Point mutations in a minibinder against a DUF427 domain-containing protein

The surface covered by the binder on its target, a DUF427 domain-containing protein from Nitratireductor sp., consisted of histidine-rich loops, a short helical stretch and strands bearing aromatic and basic side chains.

Target sequence: MFPETNPAPGFKMHPEHKVETRLYRGKVRVHADGTPVAETQYAVVVEETNHAPVYYIPFDDIDEQLLTPSNHVTRCPFKGKARYWNLKIGEHEIDNAVWAYETPYDEVLELAGLAAFFPNKVAVEVSDG

Starting binder, 84 residues: NPKAIKEKEMRRAGEKAEAALAKGPAALASMIANATGLPLDIKIYYDVIGEYAKEAANPKTSQKRKDEALELIRDLIGGLKQPQ

Modelled complex:
Amino acid sequence: MFPETNPAPGFKMHPEHKVETRLYRGKVRVHADGTPVAETQYAVVVEETNHAPVYYIPFDDIDEQLLTPSNHVTRCPFKGKARYWNLKIGEHEIDNAVWAYETPYDEVLELAGLAAFFPNKVAVEVSDG
Amino acid sequence: NPKAIKEKEMRRAGEKAEAALAKGPAALASMIANATGLPLDIKIYYDVIGEYAKEAANPKTSQKRKDEALELIRDLIGGLKQPQ
């Protein structure tokens, strides 16, 4: 039978690496080329060793009409398999601007149903509310 | 002479890498990240890739699990280029 657990392999070999998640108590807004893409008060912020904080946004708070699927796939040894979307704003397409962990490892199950944006490809604005 | 400068820099980097490895794998990973601009996560990715590669090479591993391990390795290599 399947094991009921899906632990991240990275922590076994690198227990010093930290990935901490918490509900962000403020507002996160995302704009691409001046167009609103997402806005939420229910982001999960991830604070990870050697990473800037990353704000994961519920898909319900993202304008999914602007997303087109991508064939790009990666894997993080701590968070799981990431899939990607492009953003399409009129005729402009921003490649692989959005990612999500659809089946996150056990340590970050909170990321399921959420997506994040690359701040070097889109404007990610974080405020206290 | 840009070629001679590059060759000297590479030799010096190799000497520093050997000294860092003598102190342990974490010191080597930190030195490589600082010298190349690559993220410190590169060693973590290689360690995890190595474990899946060992599993895929084990003759007792089922074919289904070998295929899964190879897929995990491919995805990890992709993540190594731009970790999230």

Nothing was measured; all structures and binding outcomes were computed. The starting binder met the target through helix 3, helix 4 and its C-terminal loop. Each candidate carried one mutation of the template, the best design up to that point.

The first candidate carried D47R and was predicted to bind far worse than the template. In helix 3, Asp47 had hydrogen-bonded to target His14 and rested against Met13. With arginine, the binder could not be placed reliably, suggesting that a long cation could not replace the short acceptor.

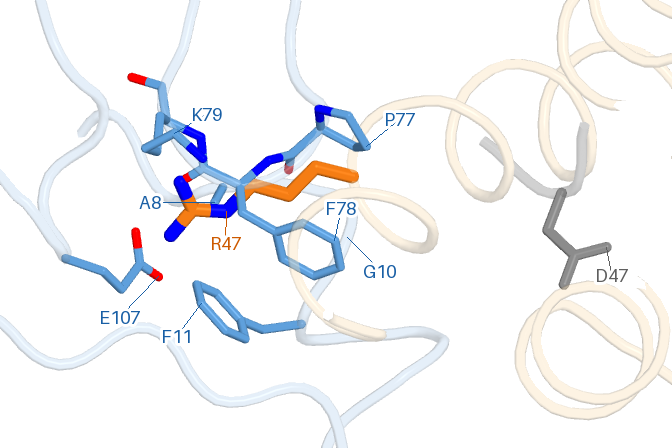
D47R overlaid on the template's pose near target Pro77 and Phe78, with the old side chain gray, the new one orange and target residues blue. Throughout, dashed lines are the polar contacts of just the one model drawn; the text goes by what most predictions agree on, which may be fewer bonds.

With Q84W, predicted binding improved greatly. The terminal glutamine had hydrogen-bonded to target Thr74 and Tyr84 and lain against Trp99 and Phe118. Tryptophan gave up those bonds but kept both aromatic partners, which its broad ring probably covered better. Binder Lys6 also gained a hydrogen bond to the backbone of target Asn50. This candidate became the template.

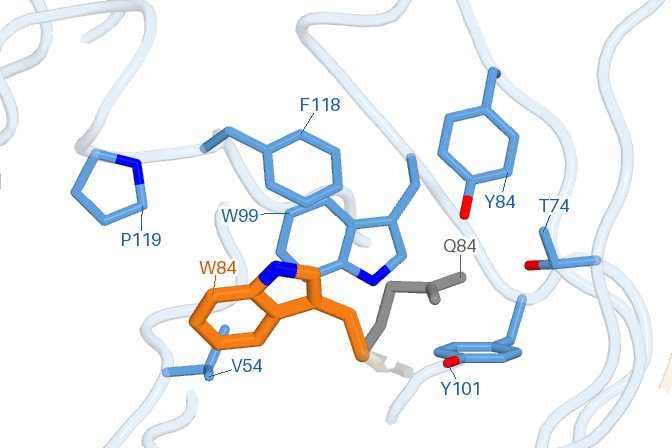
Q84W with target Tyr84, Trp99 and Phe118.

Q82M amounted to a large loss in computed binding. In the terminal loop, methionine kept glutamine's contact with target Phe118 and added Tyr84, but the binder lost its Lys6 bond and the contact of Lys43 with target His14. The position may suit a polar side chain better.

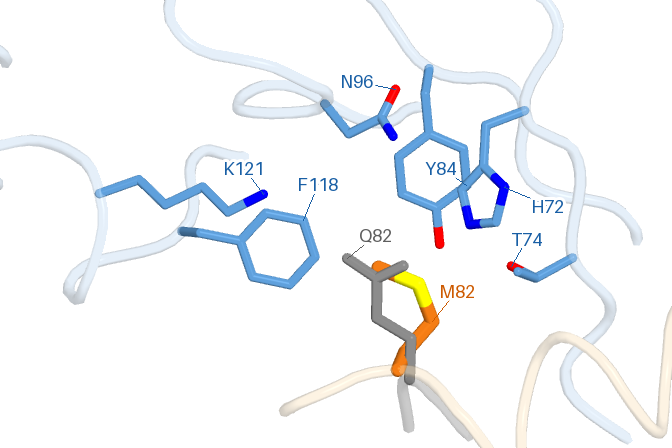
Q82M with target His72, Tyr84 and Phe118.

The I44T candidate was modelled to engage the target far less strongly than the template did. Threonine in helix 3 reached the same target residues as isoleucine: His14, Pro77 and Phe78. Being smaller and polar, it presumably filled this largely hydrophobic site poorly.

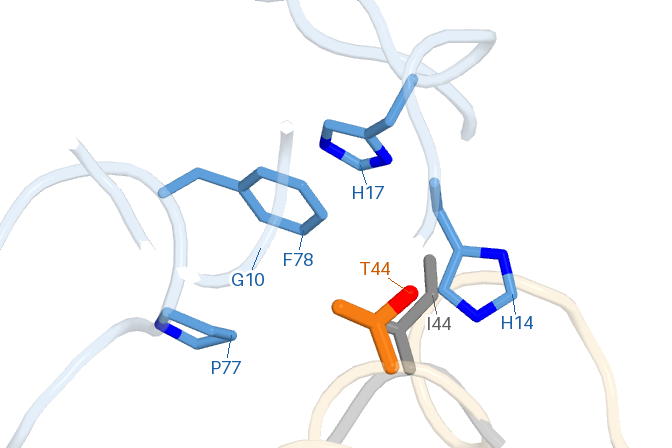
I44T with target His14, Pro77 and Phe78.

The affinity of G79I was estimated to be far below the template's. Gly79 in helix 4 had only grazed target Thr74 and Arg75, and the mutant yielded no dependable binding arrangement. The helix probably passed too close to the target to admit a branched side chain.

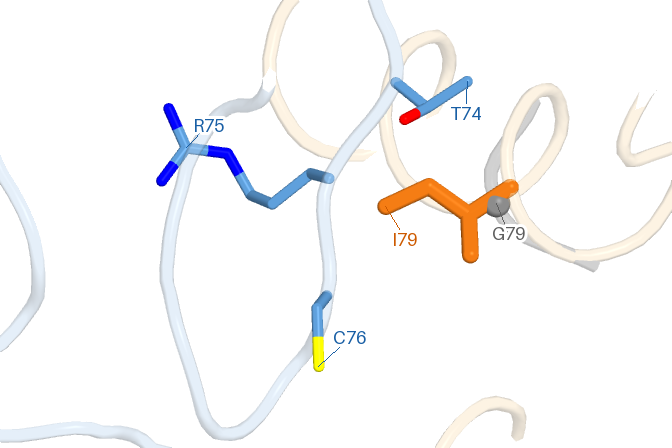
G79I overlaid on the template's pose beside target Thr74, Arg75 and Cys76.

A candidate carrying L76I underperformed the template in predicted binding. Leu76 in helix 4 had touched target Arg75 and Pro77, whereas isoleucine reached only Arg75. Binder Ile44 also lost target Pro77, and binder Lys43 lost His14. Since the two side chains are isomers, shape was the likely cause.

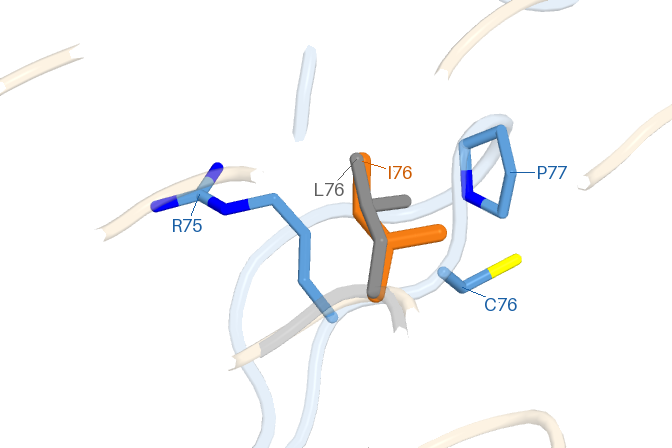
L76I with target Arg75 and Pro77.

With D41A, computed binding held steady, and the template was retained. Asp41 in helix 3 had brushed target Asn50, and alanine made no lasting contact. The binder's Lys6 bond also disappeared, suggesting that neither interaction was essential.

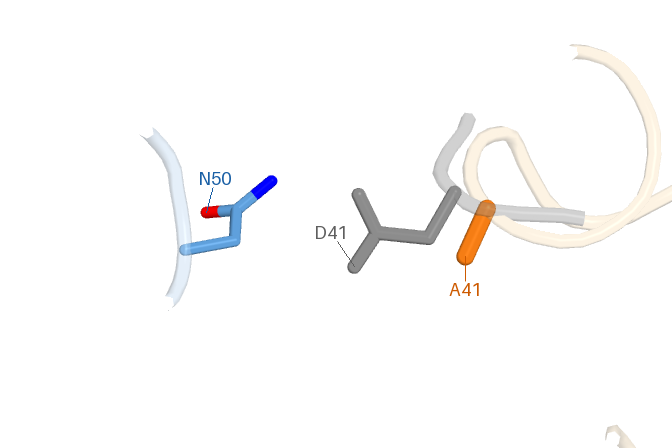
D41A with target Asn50.

Y45H registered as a loss for predicted binding. Both rings leaned from helix 3 onto target Pro77, so the contacts alone did not explain the result. The larger tyrosine ring may offer proline a better stacking face.

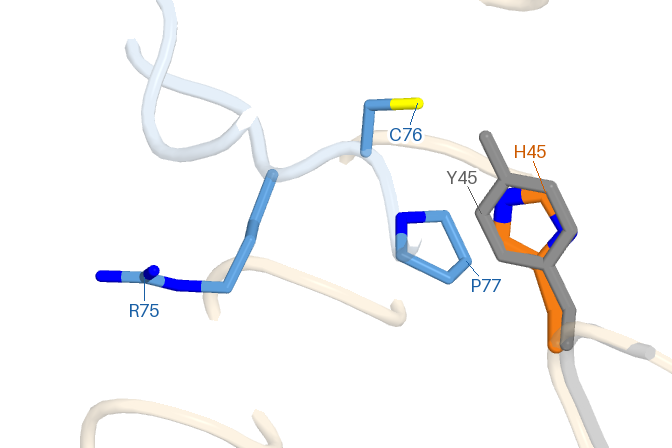
Y45H with target Cys76 and Pro77.

The K43E candidate bound far more weakly than the template in the model. Lys43 in helix 3 had lain against target His14, while glutamate found no stable partner. Binder Leu40 gained contact with target Asn50, but binder Asp41 approached the like-charged target Glu48. The binder also lost its Lys6 bond, its Ile44 contact with target Pro77 and its Glu71 salt bridge to target Lys81. The charge reversal appeared to unsettle the wider interface.

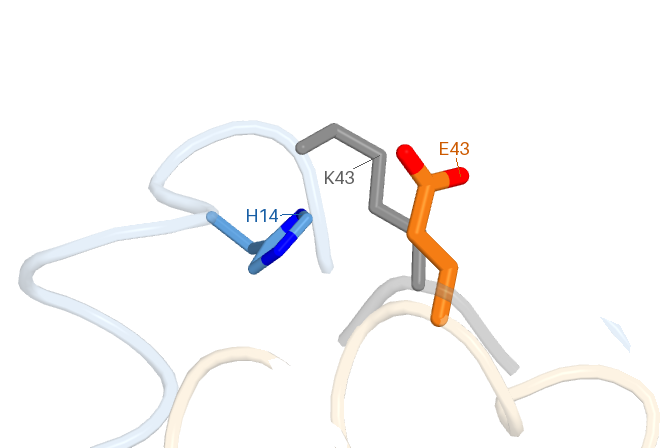
K43E with target His14.

The estimated affinity of E71M was much lower than the template's. Methionine in helix 4 could not reproduce glutamate's salt bridge to target Lys81 and made no persistent contact. Binder Lys6 and Lys43 lost their partners too, so the charge pair may have helped position the binder.

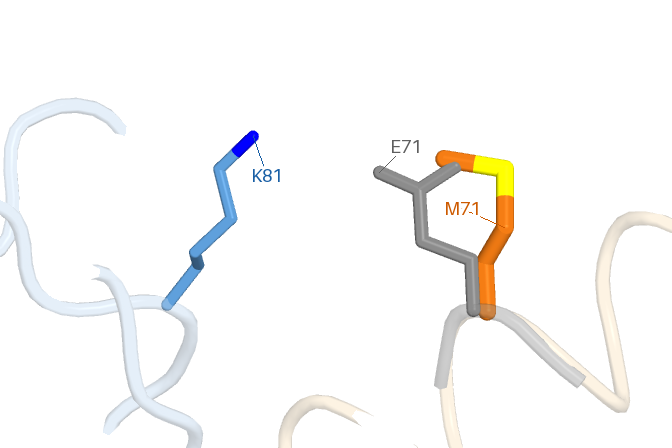
E71M with target Lys81.

The binder carrying W84V was predicted to fall far short of the template. Valine still touched target Trp99 and Phe118, and its backbone gained hydrogen bonds to target Lys79 and Tyr101, but the binder's Lys6 bond and Glu71 salt bridge were lost. The new bonds apparently could not make up for the missing ring surface.

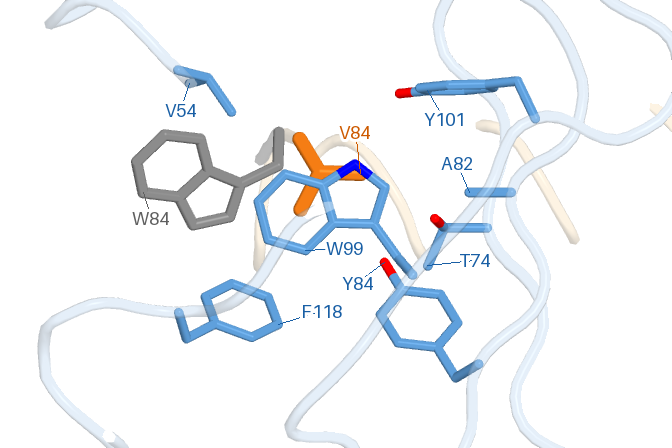
W84V with target Trp99, Tyr101 and Phe118.

With D75F, modelled binding deteriorated sharply. Phenylalanine in helix 4 preserved aspartate's contact and backbone-to-backbone hydrogen bond with target Arg75, and added Val73, Thr74 and Lys81. However, the binder's Glu71 salt bridge broke, and its Glu51 left target Met13. Replacing an acid with a bulky ring plausibly suited this basic patch poorly.

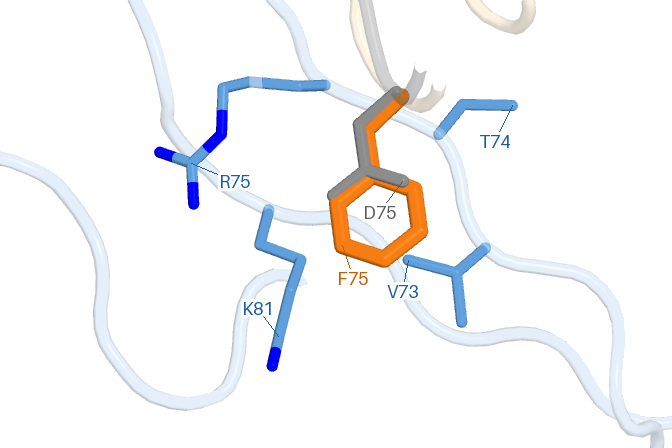
D75F with target Val73, Arg75 and Lys81.

D41E made no appreciable difference to predicted binding and was not carried forward. The longer acid exchanged a glancing contact with target Asn50 for a hydrogen bond to His51, consistent with a tolerant position at the rim of the interface.

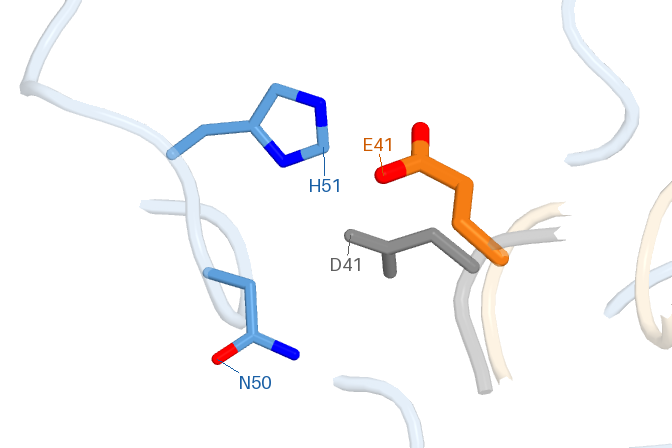
D41E with target Asn50 and His51.

The Q82E candidate was computed to engage the target about as strongly as the template, which stayed in place. Glutamate traded contact with target Phe118 for a hydrogen bond to His72. Set beside the methionine result, this suggested a preference for polarity, with or without negative charge.

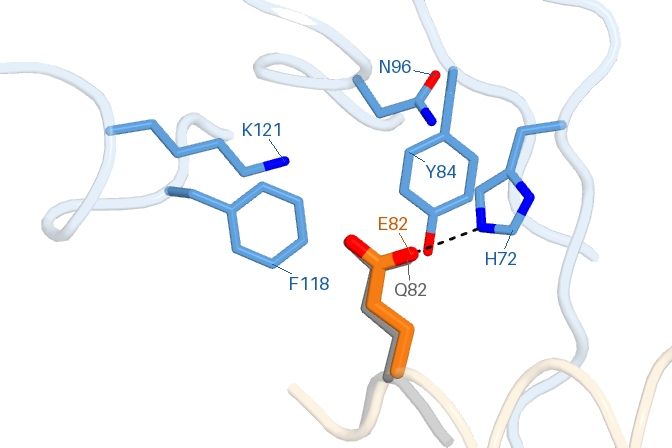
Q82E with target His72 and Phe118.

The expected affinity of Y52V was far lower than the template's. Tyr52 in helix 3 had only skimmed target Pro9, yet the mutant could not be positioned with any certainty. So slight a contact did not explain the loss; tyrosine may have supported the binder's own fold.

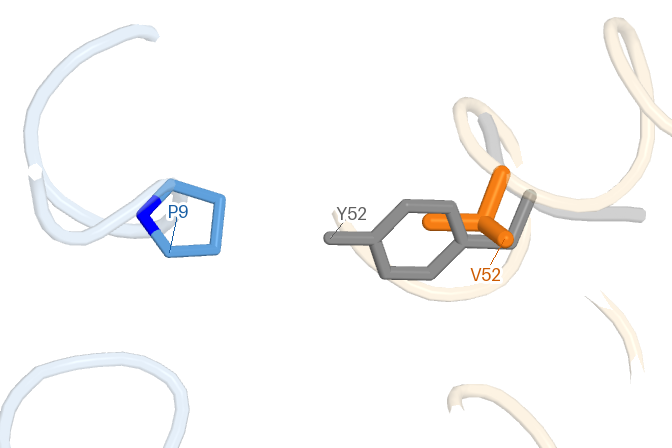
Y52V overlaid on the template's pose near target Pro9.

The candidate bearing W84I trailed the template by a wide margin in predicted binding. Isoleucine kept target Trp99 and Phe118, added Tyr84 and Tyr101, and formed the same backbone bonds as valine. Binder Val48 gained target Pro77, but the binder's Lys6 bond and Glu71 salt bridge were again lost. Hydrophobicity alone therefore seemed insufficient at the terminus.

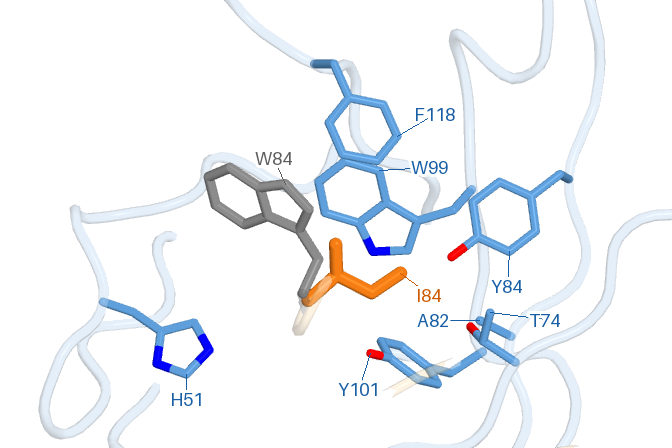
W84I with target Tyr84, Trp99, Tyr101 and Phe118.

With L40Y, computed binding improved over the template. Leu40 in helix 3 had scarcely reached target His14 and Glu16. Tyrosine hydrogen-bonded to target Glu16 and His17 and settled against Thr49, its length and hydroxyl probably suiting these polar loops. Binder Asp41 gained a hydrogen bond to target Asn50, while binder Ile44 lost Pro77. The mutation was kept.

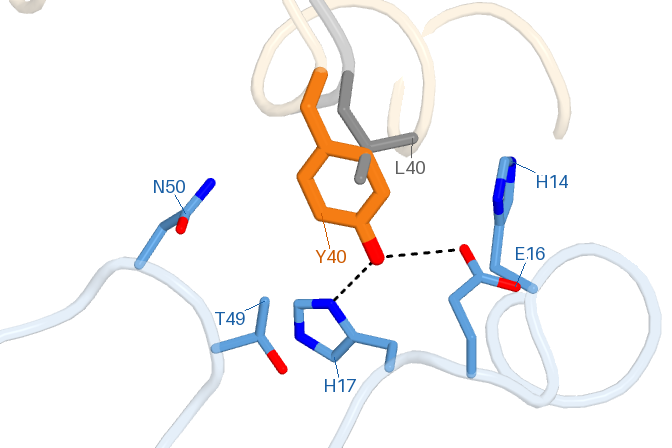
L40Y with target Glu16, His17 and Thr49.

The best design overall combined Q84W and L40Y. It was predicted to bind far better than the starting binder, and its interface was modelled with confidence.

Final sequence: NPKAIKEKEMRRAGEKAEAALAKGPAALASMIANATGLPYDIKIYYDVIGEYAKEAANPKTSQKRKDEALELIRDLIGGLKQPW

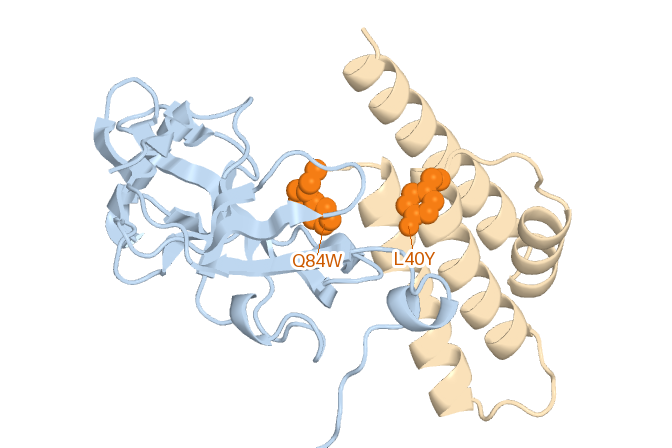
The final complex, with the target pale blue, the binder pale orange and the L40Y and Q84W side chains as orange spheres.

The predictions favored a large aromatic residue at binder position 84, against target Trp99 and Phe118, and a hydrogen-bonding tyrosine at position 40, facing target Glu16 and His17. Along helix 3, they favored Lys43 and the short acid Asp47 beside target His14, hydrophobic Ile44 against target Phe78, Tyr45 over target Pro77, and retention of Tyr52. In helix 4, they favored acids at 71 and 75 near target Lys81 and Arg75, leucine at 76 and glycine at 79. Position 41 tolerated alanine or either acid, and position 82 accepted glutamine or glutamate. The changes they disfavored were charge reversal at 43 or 47, hydrophobic replacements at 71, 75 or 82, bulk at 79, and smaller side chains at 44, 45, 52 or 84, even where the new residue touched more of the target.